User: The target is a DUF4375 domain-containing protein from Oscillospiraceae, or possibly one domain of it: MKRDLINTFIDCLISETLEDRREWHPLYQQTEETSKQNENLYYLLFECEYHKVMYDESYFLPFGNGFFYLIHEWSESGRDGTIFDGYNLYAQPDSKSKITLLLRDAPELYRLKNAILEKDKLPEDVESFITEFLEA
The starting design is a 94-residue minibinder: RRRRMAFSADQISNLLNYQMSELREIIEELDEDDDDDDDEENIESIREIIEEMEELKEDTQDGDSELSEEEMNERFHALFERAHRYIPDRELRQ

Folding the sequences together gives this model.
């Protein structure tokens, strides 16, 4: 039941992003001042020997008093040395709330990332050109 | 990227509470598997980190503490780095 809500949300988020109804910001727009007011985000983004964040491949979406975060990160498990390198989606209801993992390393997150970057979108003139070919 | 933010003593205390809560949840998950010898070593390491975090938290709340805010931040970030080795395990999902 909770997973059905998350799946519905992610599908909606992808669709709305593709339709330009949701504007994601690059993660690097989070400043030092913003991070001091959002300690849990600092915790999430902390880089060290065991955790790296690819700021150029990560984004945030303001909503209400909070944020959604799409984070490309690398980590090494202290437990067994397993390496993670991929995308995670997080939610934070407001800047003082805990940041909750919604979905880890799933194909939907790559589709969301592509939607944010518009990699599945073609320039209108190229799209028209291809459409003319297909209709001929 | 490699920025180390300087936090007030109150902010450090709050971040330590959050980290200790995450680490205690990891210990509970590891404790549920009584037959795993590797879990015992991980649990002991995590408990050492929690103990050090509790000591630093006490220093952040003690007006007579001998630690400066700079020293508190240095200790906080060292503990923070050690803790991150275990916290990604908790966030991994199948």
């Amino acid at each position: 039941m909770k997973r059905d809500l998350i799946n519905t949300f992610i599908d909606c988020l992808i669709s709305e992003t593709l339709e330009d109804r949701r504007e994601w910001h690059p993660l690097y727009q989070q400043t030092e001042e913003t991070s001091k007011q959002n300690e849990n985000l600092y915790y999430l983004l902390f880089e060290c020997e065991y955790h790296k964040v690819m700021y150029d491949e990560s984004y945030f979406l303001p909503f209400g008093n909070g944020f959604f975060y799409l984070i490309h990160e690398w980590s090494e498990s202290g437990r067994d040395g397993t390496i993670f390198d991929g995308y995670n989606l997080y939610a934070q209801p407001d800047s003082k709330s805990k940041i909750t993992l919604l979905l880890r390393d799933a194909p939907e997150l790559y589709r969301l990332k592509n939607a944010i970057l518009e990699k599945d979108k073609l320039p209108e003139d190229v799209e028209s050109f291809i459409t003319e070919f297909l209709e001929a | 990227r490699r920025r180390r933010m300087a936090f007030s003593a109150d902010q450090i205390s709050n971040l330590l509470n959050y980290q200790m809560s995450e680490l205690r949840e990891i210990i509970e998950e590891l404790d549920e598997d009584d037959d795993d010898d590797d879990d015992e070593e991980n649990i002991e390491s995590i408990r050492e980190i929690i103990e050090e975090m509790e000591e630093l938290k006490e220093d952040t709340q003690d007006g007579d503490s001998e630690l400066s805010e700079e020293e508190m931040n240095e200790r906080f970030h060292a503990l923070f780095e050690r803790a991150h080795r275990y916290i990604p395990d908790r966030e991994l999902r199948q």
Where do they meet?

Model: The binder covers target Tyr42 and Tyr43 on a helix and Phe46 in a loop, and extends to the strand bearing Ser75 and Ser77 and to nearby Arg79. All structures and binding outcomes here are computed, not measured. Each trial is compared with the reference, the best design so far.

User: What about binder Arg1 to Gly, Leu30 to Gln and Asn42 to Ala? Arg1 has no steady contact, and the others touch target Arg79.

Model: The modelled interface is essentially unchanged, so the reference stays. Gln30 and Ala42 still touch target Arg79, suggesting an undemanding contact.

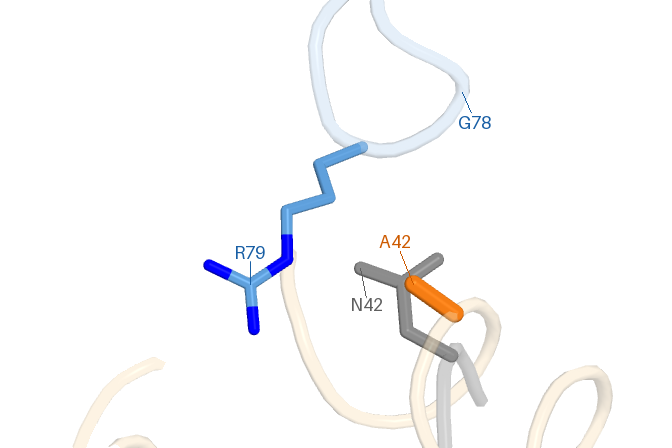
Binder Asn42 to Ala near target Gly78 and Arg79, with the old side chain gray, the new one orange and target residues blue. Each close-up shows one of several predicted models, with close polar atoms joined by dashes; the text follows the consensus of the predictions, so the two can differ.

User: And Phe7 to Trp, Leu30 to Val and Phe80 to Gly? Phe7 lies against target Tyr42, Leu30 against Arg79, and Phe80 against Tyr42, Tyr43 and Phe46.

Model: These are predicted to impair binding, and no reliable pose emerges. Removing Phe80's ring from an aromatic cluster is a plausible cause, though not isolated.

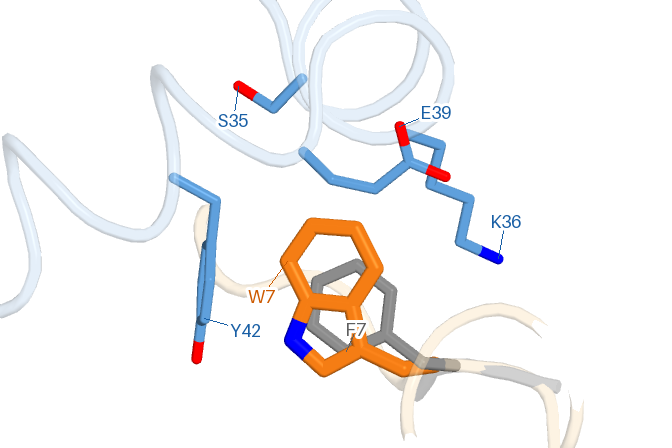
Binder Phe7 to Trp, overlaid on the earlier pose, beside target Lys36, Glu39 and Tyr42.

User: Suppose we change Phe80 to Met in that cluster, and Arg93, which lacks a steady partner, to Gln?

Model: The modelled interface deteriorates, leaving the binder's placement uncertain. Flexible methionine may substitute poorly for a flat ring.

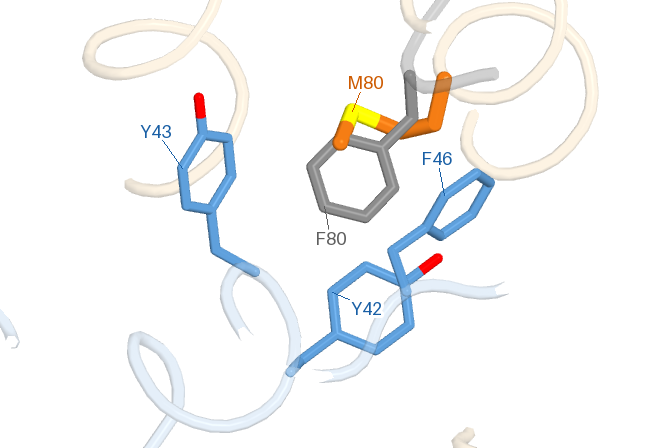
Binder Phe80 to Met beside target Tyr42, Tyr43 and Phe46.

User: How about Pro88 to Val and Leu92 to Ile? They rest on target Ser75 and Phe84, respectively.

Model: The modelled interface improves greatly, and this becomes the reference. Val88 meets target Tyr50, while Ile92 spreads over Ser75, Glu76, Ser77 and Thr82. Broader packing and removing proline from a helix may both help, even though some hydrogen bonds disappear elsewhere.

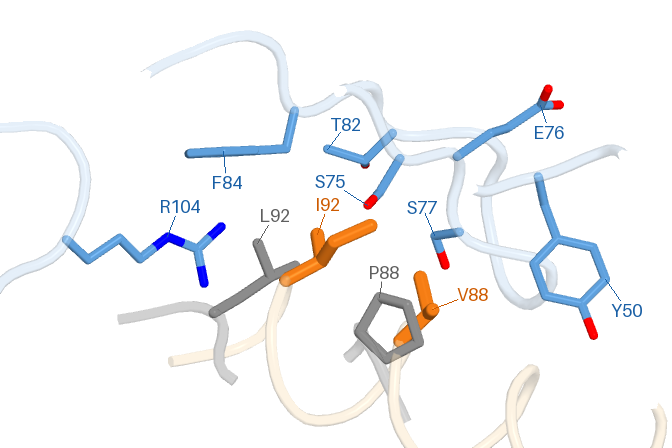
Binder Pro88 to Val and Leu92 to Ile near target Tyr50, Ser75, Ser77 and Phe84.

User: What of Ala6 to Asp and Leu15 to Ile? Ala6 grazes target Lys36, and Leu15 packs against Glu39.

Model: The pair is predicted to impair binding. Ile15 still meets target Glu39, but Asp6 finds no lasting partner. Binder Phe76 and His77 lose contacts with target Tyr42, perhaps reflecting a poorer fit there.

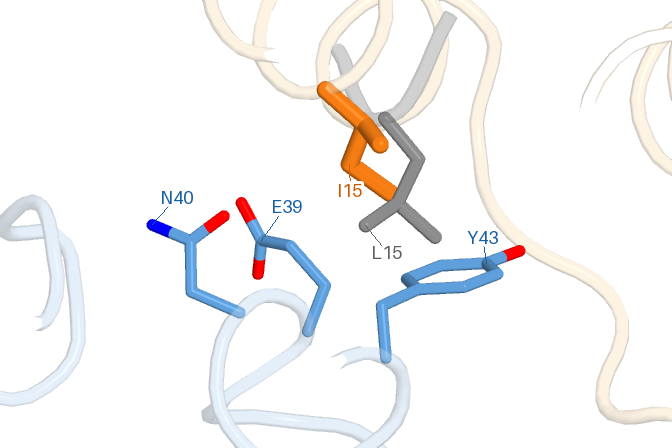
Binder Leu15 to Ile near target Glu39, Asn40 and Tyr43.

User: And Arg4 to Ile with Glu81 to Val? Both touch target Phe46, and Glu81 also meets Cys48 and hydrogen-bonds through its backbone to Tyr50.

Model: Here the modelled interface deteriorates. Ile4 has no steady contact, and Val81 retains only target Phe46. Shorter, branched side chains probably reach this loop less well.

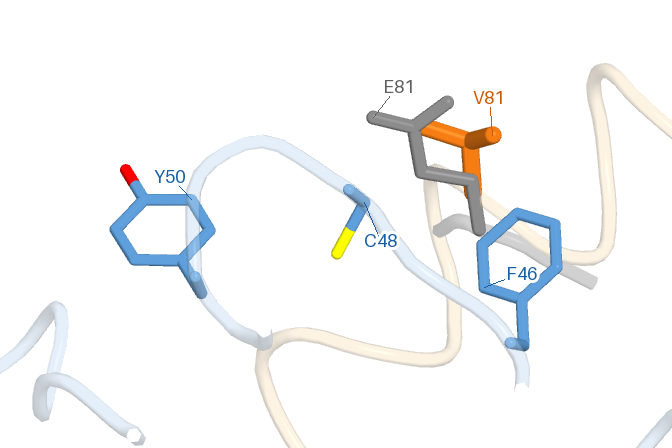
Binder Glu81 to Val near target Phe46, Cys48 and Tyr50.

User: Consider Arg3 to Pro, Tyr18 to Leu and Glu22 to Asp. Arg3 has no regular partner. Tyr18 touches target Asn40, Tyr43 and Lys98 and hydrogen-bonds to Ile99's backbone, while Glu22 forms a salt bridge with Lys98.

Model: Together they are predicted to improve binding greatly, giving a new reference. Pro3 stays free, Leu18 keeps target Asn40 and Tyr43, and Asp22 hydrogen-bonds to Tyr43. Binder His84 also packs against that tyrosine, so enclosing it better may explain the gain.

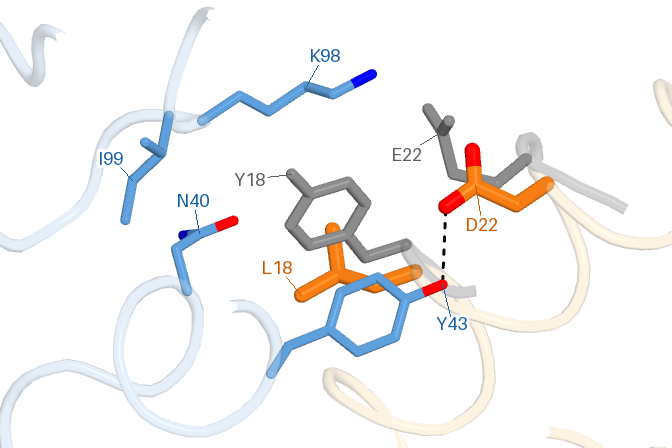
Binder Tyr18 to Leu and Glu22 to Asp near target Asn40, Tyr43, Lys98 and Ile99.

User: What about Asp38 to Glu and Arg85 to Lys? Only Arg85 has a steady partner, target Tyr50.

Model: Predicted binding holds about level, and the reference stays. Glu38 just brushes target Arg79. Lys85 still lies on Tyr50, presumably because it is also long and positively charged.

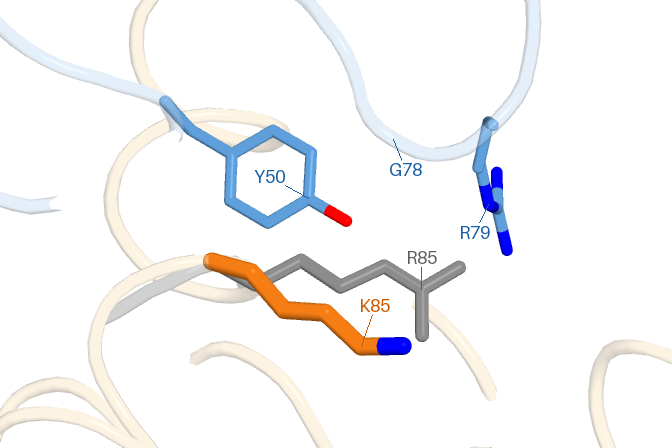
Binder Arg85 to Lys near target Tyr50, Gly78 and Arg79.

User: And Phe7 to Tyr, Gln11 to Asp and Arg85 to His? Phe7 touches target Tyr42 and Arg85 touches Tyr50, while Gln11 meets Glu39 and hydrogen-bonds to Lys36's backbone.

Model: The modelled interface deteriorates sharply, with no dependable pose. Aspartate could forfeit that hydrogen bond and repel target Glu39, but any of the three replacements might contribute.

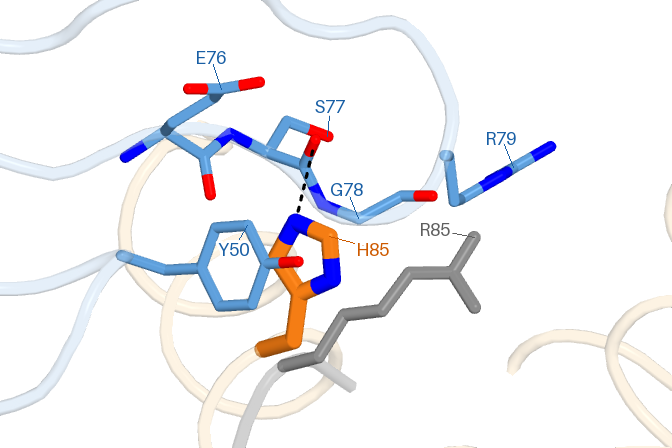
Binder Arg85 to His near target Tyr50, Ser77 and Gly78.

User: How do Phe80 to Ile, His84 to Tyr and Glu91 to Ile fare? Phe80 and His84 share target Tyr43 and Phe46, and His84 also touches Cys48. Glu91 sits near target Glu73 and hydrogen-bonds through its backbone to Arg104.

Model: They are predicted to impair binding. Tyr84 adds hydrogen bonds to the backbone of target Tyr43 and Leu44, and Ile91 removes a like-charge pairing, but Ile80 keeps only Phe46. Its loss of target Tyr43 may outweigh those additions.

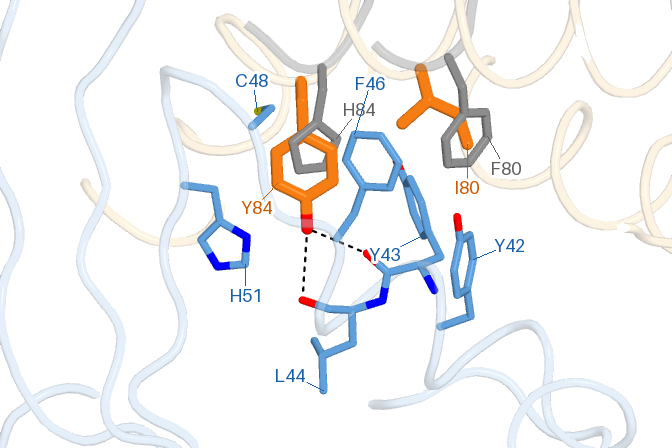
Binder Phe80 to Ile and His84 to Tyr near target Tyr43, Leu44, Phe46 and Cys48.

User: What about Ile87 to Arg and Val88 to Leu? Ile87 skims target Tyr43, and Val88 contacts Tyr50, His51 and Ser75.

Model: A large deterioration of the modelled interface follows. Leu88 keeps those partners and Arg87 hydrogen-bonds to target Tyr43, but binder Leu18 loses Asn40 and Tyr43. The arginine may crowd that leucine away.

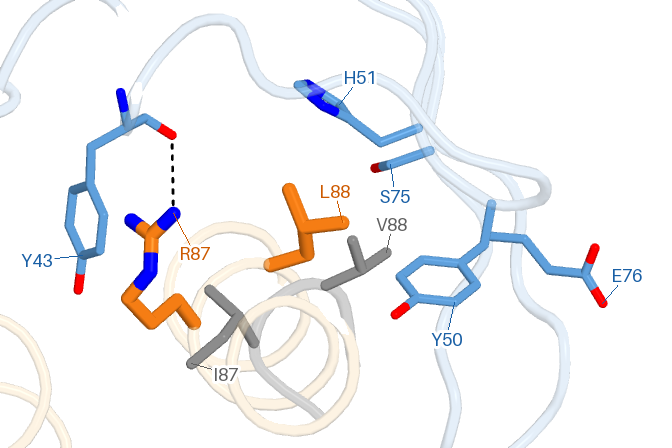
Binder Ile87 to Arg and Val88 to Leu near target Tyr43, Tyr50, His51 and Ser75.

User: And Arg1 to His, Met72 to Leu and Phe80 to Lys? Arg1 grazes target Glu47, Met72 has no steady contact, and Phe80 lies on Tyr43 and Phe46.

Model: This set is predicted to impair binding severely. His1 and Leu72 hold no contacts, and Lys80 retains only target Phe46. Trading a ring for a charge in the aromatic cluster is the likeliest cause.

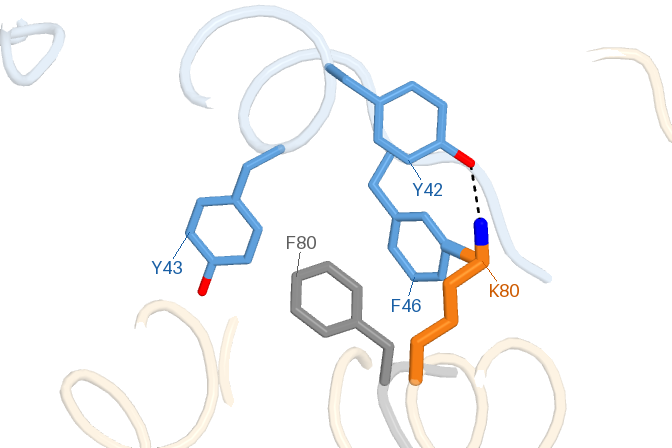
Binder Phe80 to Lys beside target Tyr42, Tyr43 and Phe46.

User: What happens with His77 to Ile and Ile87 to Gly? They lightly touch target Tyr42 and Tyr43, respectively.

Model: The modelled interface deteriorates markedly. The pose shifts, Ile77 meets target Phe46, and Gly87 has no partner. Glycine may loosen the helix, which would fit binder His84 losing target Tyr43 and Val88 losing Tyr50.

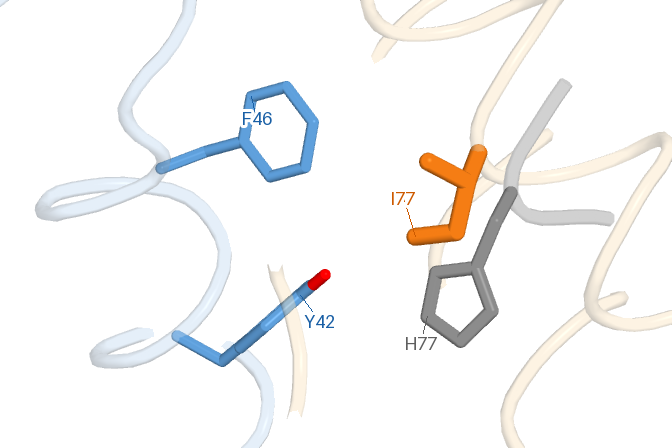
Binder His77 to Ile near target Tyr42 and Phe46.

User: How about Phe7 to Trp with Leu18 to Val? Phe7 sits on target Tyr42, and Leu18 on Asn40 and Tyr43.

Model: They are predicted to impair binding substantially. Trp7 adds target Lys36 and Glu39, while Val18 loses Asn40. The larger ring may unsettle the fit, or valine may be too short.

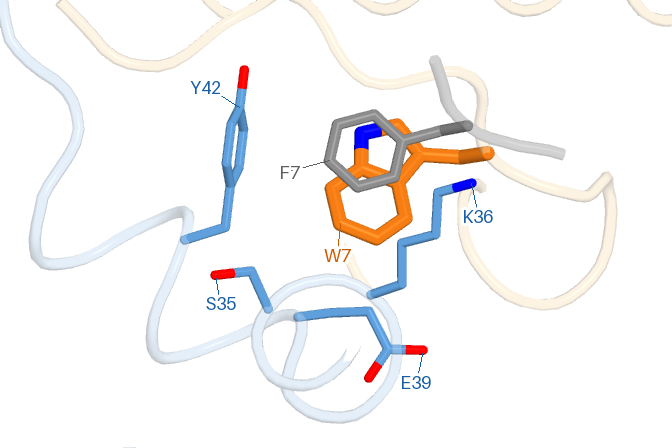
Binder Phe7 to Trp beside target Ser35, Lys36, Glu39 and Tyr42.

User: And Asp22 to Ala with Asp39 to Ser? Asp22 hydrogen-bonds to target Tyr43, and Asp39 forms a salt bridge with Arg79.

Model: The modelled interface deteriorates heavily. Ala22 hardly reaches target Tyr43, and Ser39 has no steady partner. Losing both polar anchors probably explains it, though their shares are unknown.

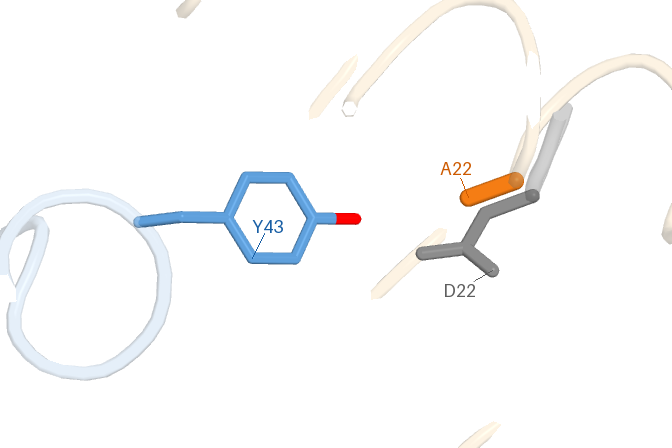
Binder Asp22 to Ala beside target Tyr43.

User: What about Arg2 to Leu, His84 to Met and Ile92 to Phe? Arg2 brushes target Glu47, His84 touches Tyr43, Phe46 and Cys48, and Ile92 covers Ser75, Glu76, Ser77 and Thr82.

Model: These are predicted to improve binding and are carried forward. Leu2 finds target Tyr55, Met84 trades Tyr43 for His51, and Phe92 extends its coverage to Ile83 and Phe84. Wider hydrophobic packing is the likely reason, though no single replacement can be credited.

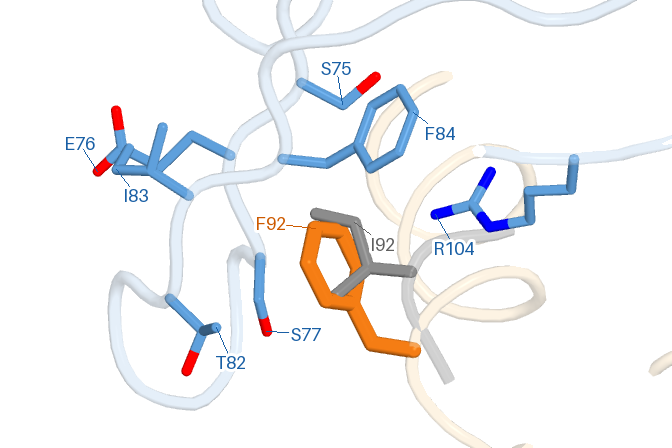
Binder Ile92 to Phe near target Ser75, Ser77, Thr82, Ile83 and Phe84.

User: Which design comes out best overall?

Model: That one, with a confidently modelled interface and far better predicted binding than the start. It carries Leu2, Pro3, Leu18, Asp22, Met84, Val88 and Phe92: RLPRMAFSADQISNLLNLQMSDLREIIEELDEDDDDDDDEENIESIREIIEEMEELKEDTQDGDSELSEEEMNERFHALFERAMRYIVDREFRQ

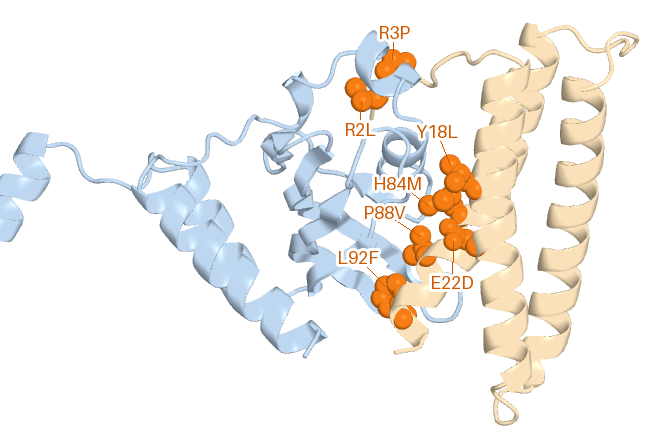
The final complex, with the target pale blue, the binder pale orange and side chains that differ from the start as orange spheres.

User: So what does this target want from a binder?

Model: The predictions favor snug packing around target Tyr42, Tyr43 and Phe46, supplied by binder Phe7, Leu15, Leu18 and Phe80. A second hydrophobic patch uses binder Met84 by target Cys48 and His51, Val88 on Tyr50, and a large side chain such as Phe92 across Ser75 to Ser77 and Thr82 to Phe84.

They also favor polar support: binder Gln11 for target Lys36's backbone, Asp22 for Tyr43 and Lys98, and an acidic residue near Arg79. Long side chains suit binder positions 4, 81 and 85.

Because replacements come in groups, the cautions are inferences. The predictions argue against losing the ring at binder position 80, enlarging it at 7, placing an acid at 11, or putting glycine or arginine at 87. Extra contacts do not guarantee a better modelled interface, especially when packing around target Tyr43 is lost.